The starting design was an antibody Fv set against the heme utilization carrier protein HutX from Pseudomonadota. Everything said here about structures and binding comes from computational prediction, not measurement.

Target: MNAPATSLAERLAADADGILENLAREYGVSLLDVVTAMPEAGPGAMRTLLPGDRFADVMAEISHWGDVTLLTHSADAILEFHGRVPVGRSAHGFFNLRGGGSLSGHIRADRCTTIALVERPFMGLATASVIFFNPDGGAMYKVFVRRNKDKSLDAEQLVRFRALAAAKTCCGGCQGEGSCGD

Starting design: VH: EVQLVESGGALVQPGRSLRLSCAASGFTFSNYVMHWVRQAPGKGLEWVSGISQEGDWTGYADSVKGRFTISRDNAKNSLYLQVNSLRAEDTALYYCVKGREGFWDLYYLLSPFDYWGQGTLVTVSS VL: DIVMTQFPLSLPVTPGEPASISCRSSQSLWSILDLYPLDWYLQKPGQSPQLLIYLEVVRASGVPDRFSGSGSGTDFTLKISRVEAEDVGVYYCMQKSGDPTFGQGTRLEIK

Here is the predicted structure of the unmutated complex.
């Protein structure tokens, strides 16, 4: 099954569901390689790649989404935070999350090389996530659009998620019309 | 096609031991968490034991801890359950069960019991 | 262990009519991404159990859309919008937040 049966791209085109981390292990590649092999658009699935230097802009956008699921996913733990991602501030070589209560932290934003916006089924249910990748192609953490009690995705967050994906070639909230600033 | 074929069930006296086997085919056996689930005649389902794809993680129901040992041989595509110190309440049809995912990813905790074998009957009677 | 309690234990139904089976856990189930590890299995007469619904709501491959699941926290429901003769059997809920445990089963019969 691993090496000779199908390419990673064919496997993802045939089945957009599944655990991407398992595919990475099966094919002997990084998680970023798996996400990169996804089609940019397809039935029930899409992904957009942004350069890592968009980190601060993407986090600022996410801070306006309201309650989300921020998730760290390593071989040893899945840790979830349910709530609003606070506004962050760069200082002292970190991007610093300064929540008024429940979430705070310090992120090595300069370690982020790629940001992926991924829409796909997971375990038979829709997902939309922002994945921050380190230089090894591993996920630093993920931010998922909120799931309602009926298991649907939050409609307002999904609109904002898709708008962020659509603005990949130009930072459409920048100064001046049609241009990007620092 | 996924196939799970159990064997090794028998009629035995209390205190004896058996080794149950499950031969797997139709999937890459070494990629999946496997389980044993039992059903006493005319009764409901009871999870007995589970094992990760490399065998480094095992779990047991309290009713069988210390008496039963799950193992696997990935080279032979086989799952085993050593059942020791058998009691009358261990009388049941024992199903081999394939999980949907491997333990490499902690999302396996969401994985259902995907496929079930036909079972092998253990009867413990004096 | 988390105890799963099913209601009713016996459910006679006329074909074409709806059916509803409830399952209650003795404590809240944990989740990942708000996906709760609560499954439903169907054991048809003389057969091994088969997966019907997983993660509360997701139909397994080949399961008709007349089957639906729902729930939250400790209370879970399986619904069949129109019962057919092939739906006869024992329905089990099962949780995997802790060591896996099954409900007692609900025997669905044609009346």
């Amino acid at each position: 099954m691993n090496a000779p049966a199908t390419s990673l791209a064919e496997r993802l085109a045939a089945d957009a569901d599944g655990i991407l981390e398992n595919l990475a292990r099966e094919y002997g590649v990084s998680l970023l390689d798996v996400v990169t092999a996804m089609p940019e658009a397809g039935p029930g699935a899409m992904r957009t790649l942004l350069p890592g230097d968009r980190f601060a802009d993407v986090m600022a956008e996410i801070s306006h989404w309201g309650d989300v699921t921020l998730l760290t996913h390593s071989a040893d733990a899945i840790l979830e935070f349910h709530g609003r991602v606070p506004v962050g501030r760069s200082a002292h070589g970190f991007f610093n999350l300064r929540g008024g209560g429940s979430l705070s932290g310090h992120i090595r934003a300069d370690r982020c090389t790629t940001i992926a916006l991924v829409e796909r089924p997971f375990m038979g249910l829709a997902t939309a996530s922002v994945i921050f990748f380190n230089p090894d192609g591993g996920a630093m953490y993920k931010v998922f659009v909120r799931r309602n009690k009926d298991k649907s995705l939050d409609a307002e967050q999904l609109v904002r998620f898709r708008a962020l994906a659509a603005a990949k070639t130009c930072c459409g909230g920048c100064q001046g019309e049609g241009s990007c600033g620092d | 096609e996924v196939q799970l074929v159990e064997s090794g069930g028998a009629l035995v006296q209390p205190g004896r031991s058996l080794r149950l086997s499950c031969a797997a085919s139709g999937f890459t056996f070494s990629n999946y968490v496997m389980h044993w689930v039992r059903q006493a005649p005319g009764k409901g389902l009871e999870w007995v034991s589970g094992i990760s794809q490399e065998g480094d993680w095992t779990g047991y129901a309290d009713s069988v801890k210390g008496r039963f040992t799950i193992s696997r041989d990935n080279a032979k595509n086989s799952l085993y359950l050593q059942v020791n110190s058998l009691r009358a309440e261990d009388t049941a049809l024992y199903y081999c069960v394939k999980g949907r995912e491997g333990f490499w990813d902690l999302y396996y905790l969401l994985s259902p019991f995907d496929y079930w074998g036909q079972g092998t009957l253990v009867t413990v009677s004096s | 262990d988390i105890v799963m309690t099913q209601f009713p234990l016996s459910l006679p139904v006329t074909p074409g009519e709806p059916a509803s089976i409830s399952c209650r856990s003795s404590q809240s189930l944990w989740s990942i991404l708000d996906l709760y590890p609560l499954d439903w299995y169907l054991q048809k007469p003389g057969q091994s159990p088969q997966l019907l619904i997983y993660l509360e709501v997701v139909r397994a491959s080949g399961v008709p859309d007349r089957f639906s699941g729902s729930g939250s926290g400790t209370d879970f429901t399986l619904k069949i919008s129109r019962v057919e003769a092939e739906d006869v059997g024992v329905y089990y809920c099962m949780q995997k937040s802790g060591d896996p445990t099954f409900g007692q089963g609900t025997r669905l019969e044609i009346k």

Residues are numbered sequentially along each chain. Heavy-chain CDR-H3 lay across target I19, N22, R25, H73 and I78. Light-chain CDR-L1 reached target F122, F144 and R147, while CDR-L2 met target M123, L125 and K151. Each mutant was compared with its parent, the best design up to that point.

## Light-chain W30L

W30, in CDR-L1, had no steady contact with the target. With leucine there, computed binding went up, and the mutant became the parent. L30 made no steady contact either, so the benefit was presumably indirect.

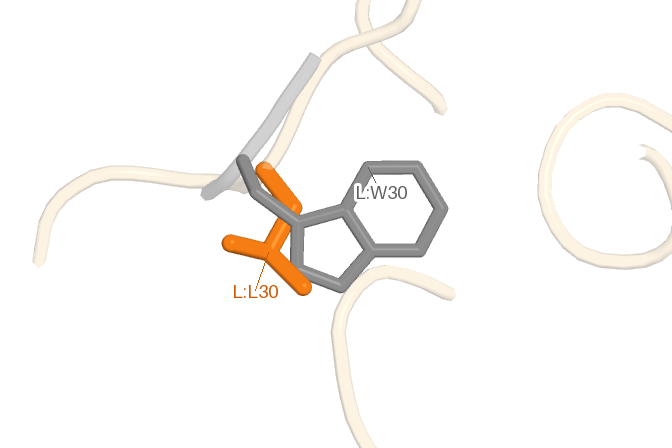
Light-chain W30L, with the old side chain gray, the new one orange and no target residue (blue in other close-ups) near enough to draw. Each close-up shows one of several predicted models, with close polar atoms joined by dashes; a bond that most other predictions lack is treated as absent in the text.

## Heavy-chain Y107M

Y107, in CDR-H3, packed against target I19, H73, I78 and F122. The mutation sent computed binding down. Methionine kept only F122, suggesting that a flexible chain could not cover this surface as the broad ring had.

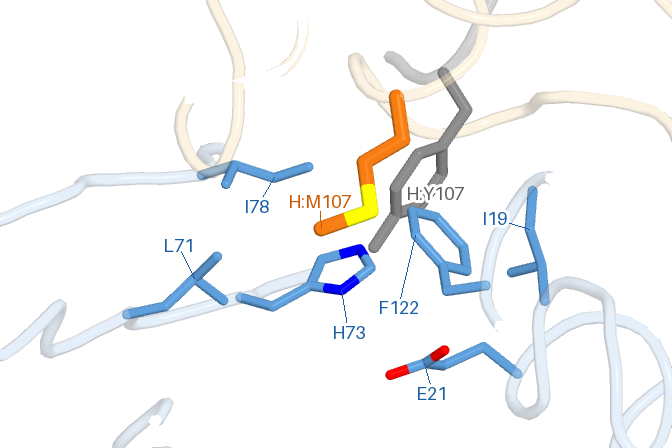
Heavy-chain Y107M near target I19, H73, I78 and F122.

## Heavy-chain G99P, E101Y and W104Y

Of these CDR-H3 residues, only E101 steadily touched the target in the parent, at I19 and M123. Computed binding went up, and all three mutations were carried forward. Y101 kept those contacts and hydrogen-bonded to target D17, Y104 lay against target R25, and P99 made no steady contact. Removing a negative charge near D17 may have helped, but no mutation was tested alone.

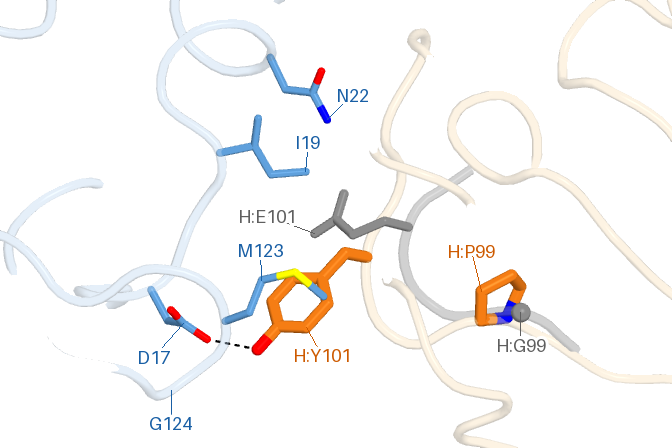
Heavy-chain E101Y and G99P near target D17, I19, N22 and M123.

## Light-chain L55S and V58I

In CDR-L2, L55 rested on target M123, and V58 on target G124 and L125. Computed binding went down sharply. Serine only grazed M123, isoleucine extended to it, and the binder shifted, losing its hydrogen bonds to target D17 and N22. Either mutation could have been responsible.

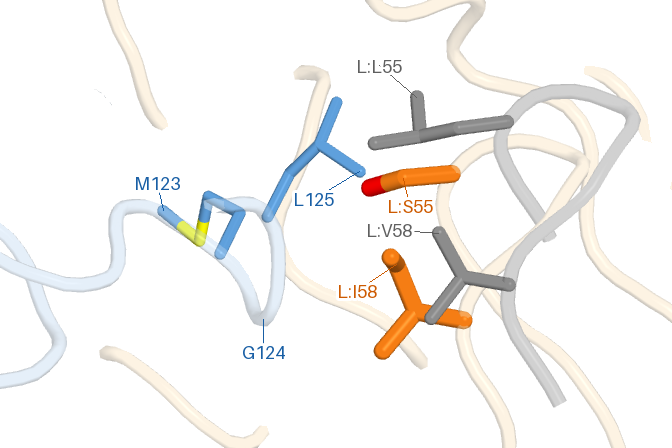
Light-chain V58I and L55S beside target M123, G124 and L125.

## Light-chain L30P

L30 had no lasting hold on the target. Proline brought computed binding down. It made no steady contact itself, but light-chain Y54 lost target M123, perhaps because proline's constrained backbone altered the neighboring loops.

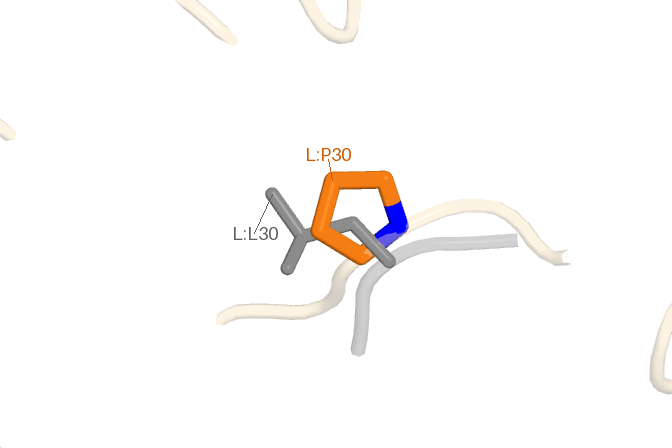
Light-chain L30P, with no target residue close enough to draw.

## Light-chain I32N

I32, in CDR-L1, just brushed target E80. Down went computed binding, even though asparagine formed a hydrogen bond to E80. Heavy-chain F103 lost target F122, and the new bond may not have repaid the cost of stripping water from polar groups.

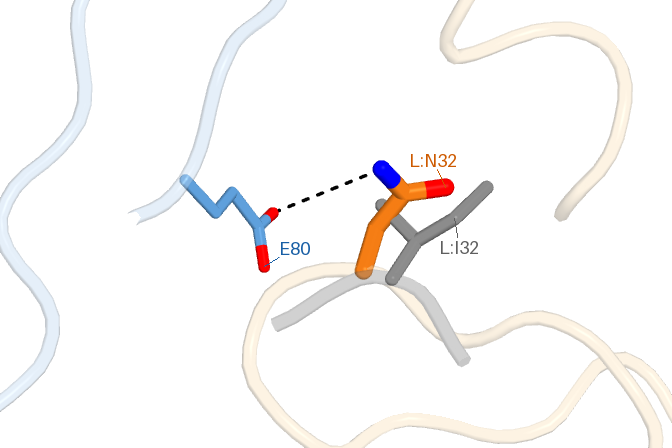
Light-chain I32N beside target E80.

## Heavy-chain Y104F

Y104 lay against R25 on a target helix. Computed binding held about steady, and the parent was retained. Phenylalanine left R25 and only skimmed target N22, so neither the hydroxyl nor that contact seemed essential.

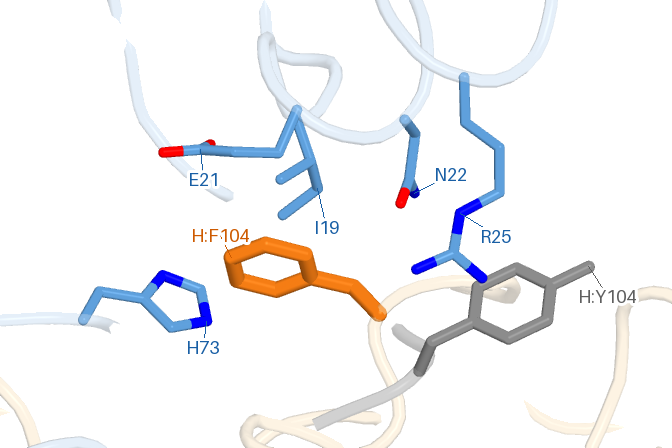
Heavy-chain Y104F near target N22 and R25.

## Heavy-chain G102P with light-chain L33D and L35V

The backbone of G102 hydrogen-bonded to target N22. L33 packed against target L71, F122 and F144, with a backbone bond to E80, while L35 touched target F122, L125 and R147. The combination drove computed binding far down. P102 lost its bond, V35 kept only L125, and D33 bonded to target T69 and formed a salt bridge with R147. Lost hydrophobic packing probably outweighed the polar gains, though the mutations cannot be separated.

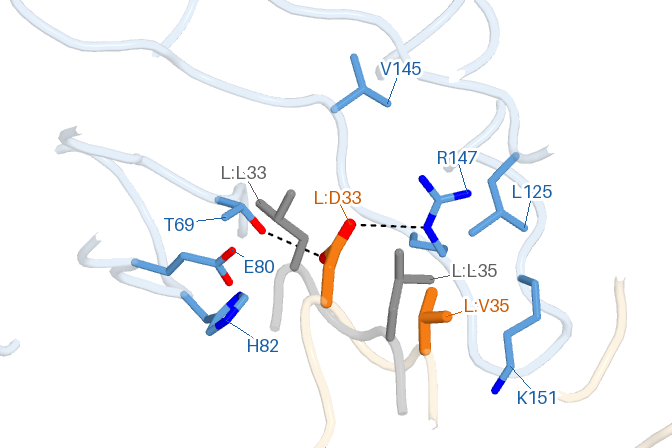
Light-chain L33D and L35V near target T69, L125 and R147.

## Heavy-chain L110P

L110, in CDR-H3, leaned on target M123. Computed binding went down with proline. The M123 contact survived, but heavy-chain Y101 stopped packing against target D17 and heavy-chain F103 left target F122, hinting at a distorted loop.

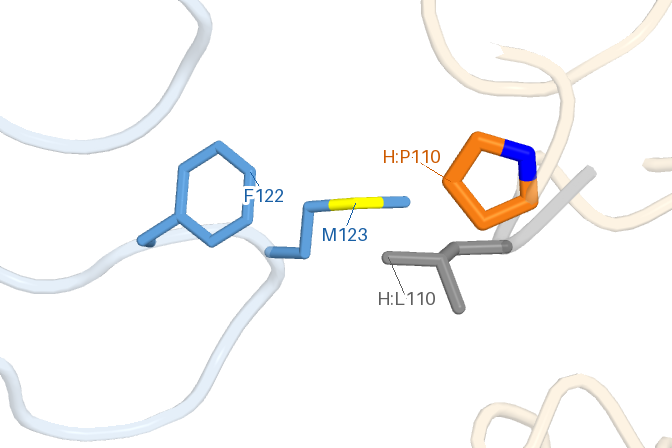
Heavy-chain L110P beside target F122 and M123.

## Heavy-chain D114G and light-chain Y36T

D114, in CDR-H3, had no steady target contact, and Y36, in CDR-L1, grazed target K151. Together the mutations took computed binding up, giving a new parent. Their own contacts were unchanged, but heavy-chain Y107 now hydrogen-bonded to target E80, and light-chain D34 to target T69 and H82. The smaller side chains may have let the loops settle against the target's strands.

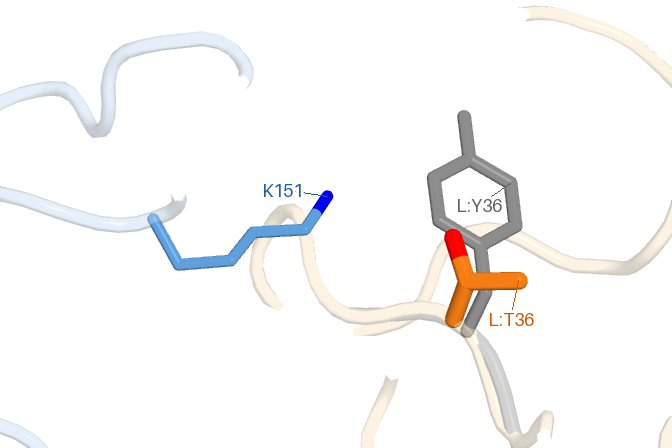
Light-chain Y36T beside target K151.

## Heavy-chain S111L

S111, in CDR-H3, sat at the fringe of target M123. This mutant's computed binding went down. Leucine packed against M123, but heavy-chain F103 lost target F122 and M123, and heavy-chain Y104 lost target R25. The added bulk may have displaced its neighbors.

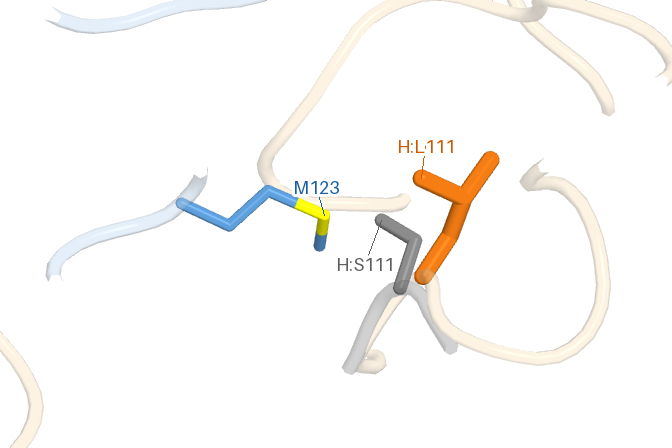
Heavy-chain S111L beside target M123.

## Heavy-chain F103I and Y107D

F103 touched target I19, F122 and M123, while Y107 packed against target I78 and bonded to E80. The pair pushed computed binding down. I103 lost F122, and D107 merely brushed M123. Aspartate seems poorly suited to a site between hydrophobic I78 and acidic E80, although it was not tested alone.

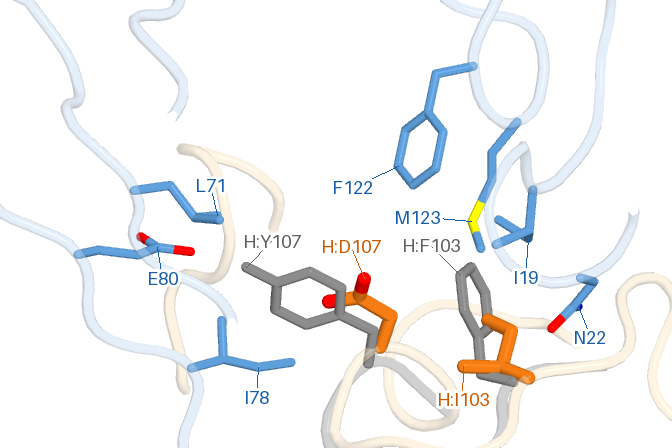
Heavy-chain F103I and Y107D near target I19, I78, E80, F122 and M123.

## Light-chain L35N

L35 nestled against target F122, L125 and R147. This single mutation sent computed binding steeply down. Asparagine traded all three contacts for a hydrogen bond to target K151, and light-chain L33 and D34 lost contacts too. The leucine probably anchored CDR-L1 on this largely hydrophobic patch.

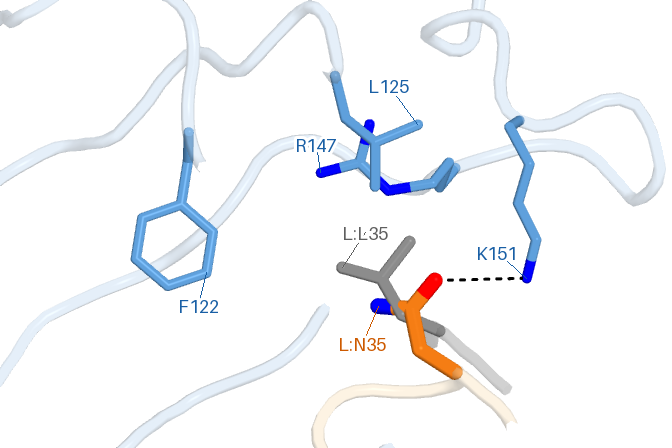
Light-chain L35N near target F122, L125, R147 and K151.

## Light-chain E56Y

E56, in CDR-L2, formed a salt bridge with target K151. With tyrosine, computed binding went down. The ring packed against K151, and light-chain D34 took over the salt bridge while losing its bonds to target T69 and H82. Glutamate may therefore have both paired with the lysine and left D34 free.

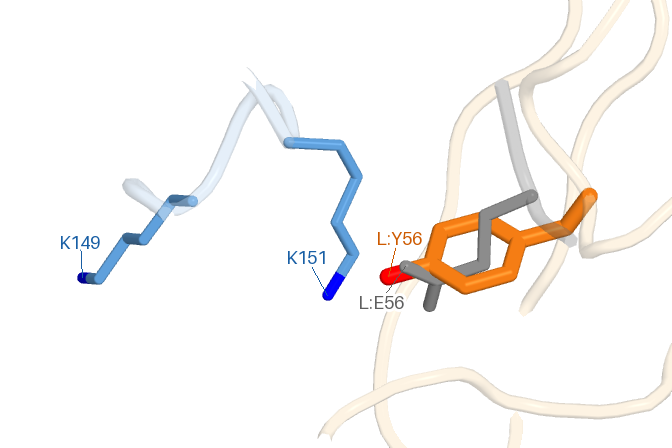
Light-chain E56Y near target K149 and K151.

## Light-chain Y54I

Framework residue Y54 packed against target M123 and hydrogen-bonded to its backbone. Computed binding went a long way down. Isoleucine, shorter and without a hydroxyl, made no steady contact, and bonds elsewhere to target E80 and H82 disappeared. Tyrosine's reach and its hydrogen bond may both have mattered.

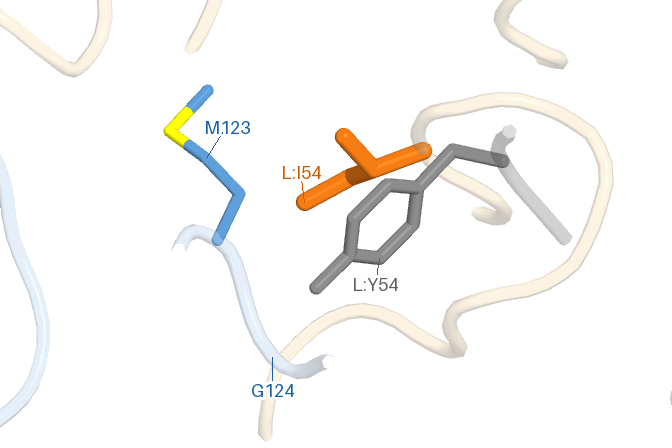
Light-chain Y54I near target M123 and G124.

## Heavy-chain F103V

F103 spanned target I19, F122 and M123. Valine left computed binding essentially unchanged, so the parent stayed. V103 only grazed target N22 and M123, but heavy-chain L110 picked up F122, possibly compensating. This tolerance points toward Y107D as the costlier mutation in the earlier pair, without proving it.

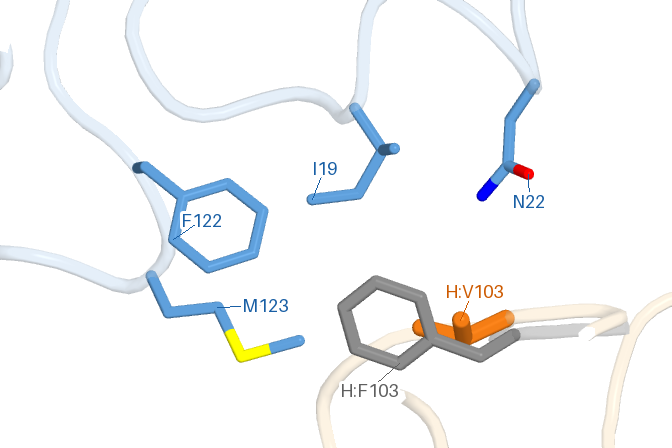
Heavy-chain F103V near target I19, N22, F122 and M123.

## Heavy-chain S111T with light-chain Y54F and L55M

All three residues bordered target M123: S111 brushed it, L55 packed against it, and Y54 both packed and bonded to its backbone. For this combination, computed binding went down. T111 still only brushed M123, M55 added target L125, and F54 kept the packing without the bond. The missing hydroxyl is a plausible cause, but it was not isolated.

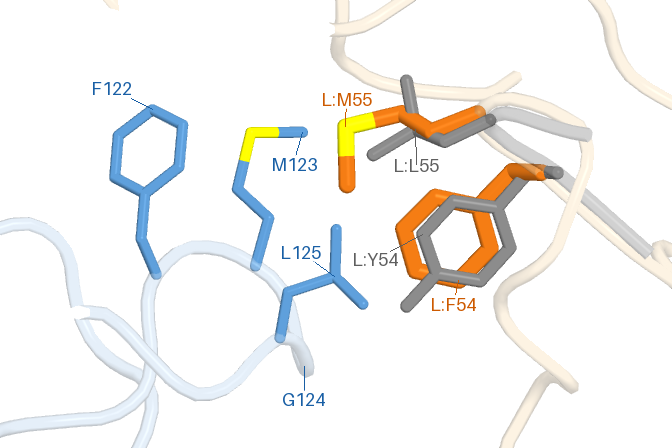
Light-chain L55M and Y54F near target F122, M123, G124 and L125.

## The resulting design

The best design carried heavy-chain G99P, E101Y, W104Y and D114G with light-chain W30L and Y36T. Its computed binding was far above that of the starting design, and its interface was predicted with confidence.

Final design: VH: EVQLVESGGALVQPGRSLRLSCAASGFTFSNYVMHWVRQAPGKGLEWVSGISQEGDWTGYADSVKGRFTISRDNAKNSLYLQVNSLRAEDTALYYCVKPRYGFYDLYYLLSPFGYWGQGTLVTVSS VL: DIVMTQFPLSLPVTPGEPASISCRSSQSLLSILDLTPLDWYLQKPGQSPQLLIYLEVVRASGVPDRFSGSGSGTDFTLKISRVEAEDVGVYYCMQKSGDPTFGQGTRLEIK

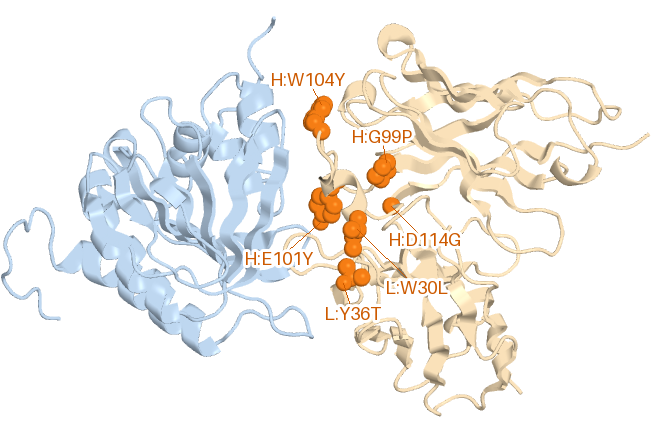
The final complex, with the target pale blue, the binder pale orange and side chains that differ from the start as orange spheres.

## What HutX asks of a binder

The predictions favor hydrophobic cover over target F122, M123, L125 and F144. Light-chain L35 has the clearest support, with light-chain L33 and L55 alongside it. They also favor tyrosine at light-chain position 54, bonding to the target M123 backbone, and at heavy-chain position 107, meeting target I78 and E80.

Around that core, the preferred model has acidic light-chain E56 facing target K151, light-chain D34 bonding to target T69 and H82, and heavy-chain Y101 bonding to target D17. Heavy-chain positions 103 and 104 each tolerated a substitution.

The predictions argue against trading hydrophobic packing for polar contacts, adding bulk at heavy-chain position 111, and placing proline at light-chain position 30 or heavy-chain position 110. Several mutants gained a contact yet lost computed binding, so each new contact should be weighed against what it disturbs elsewhere.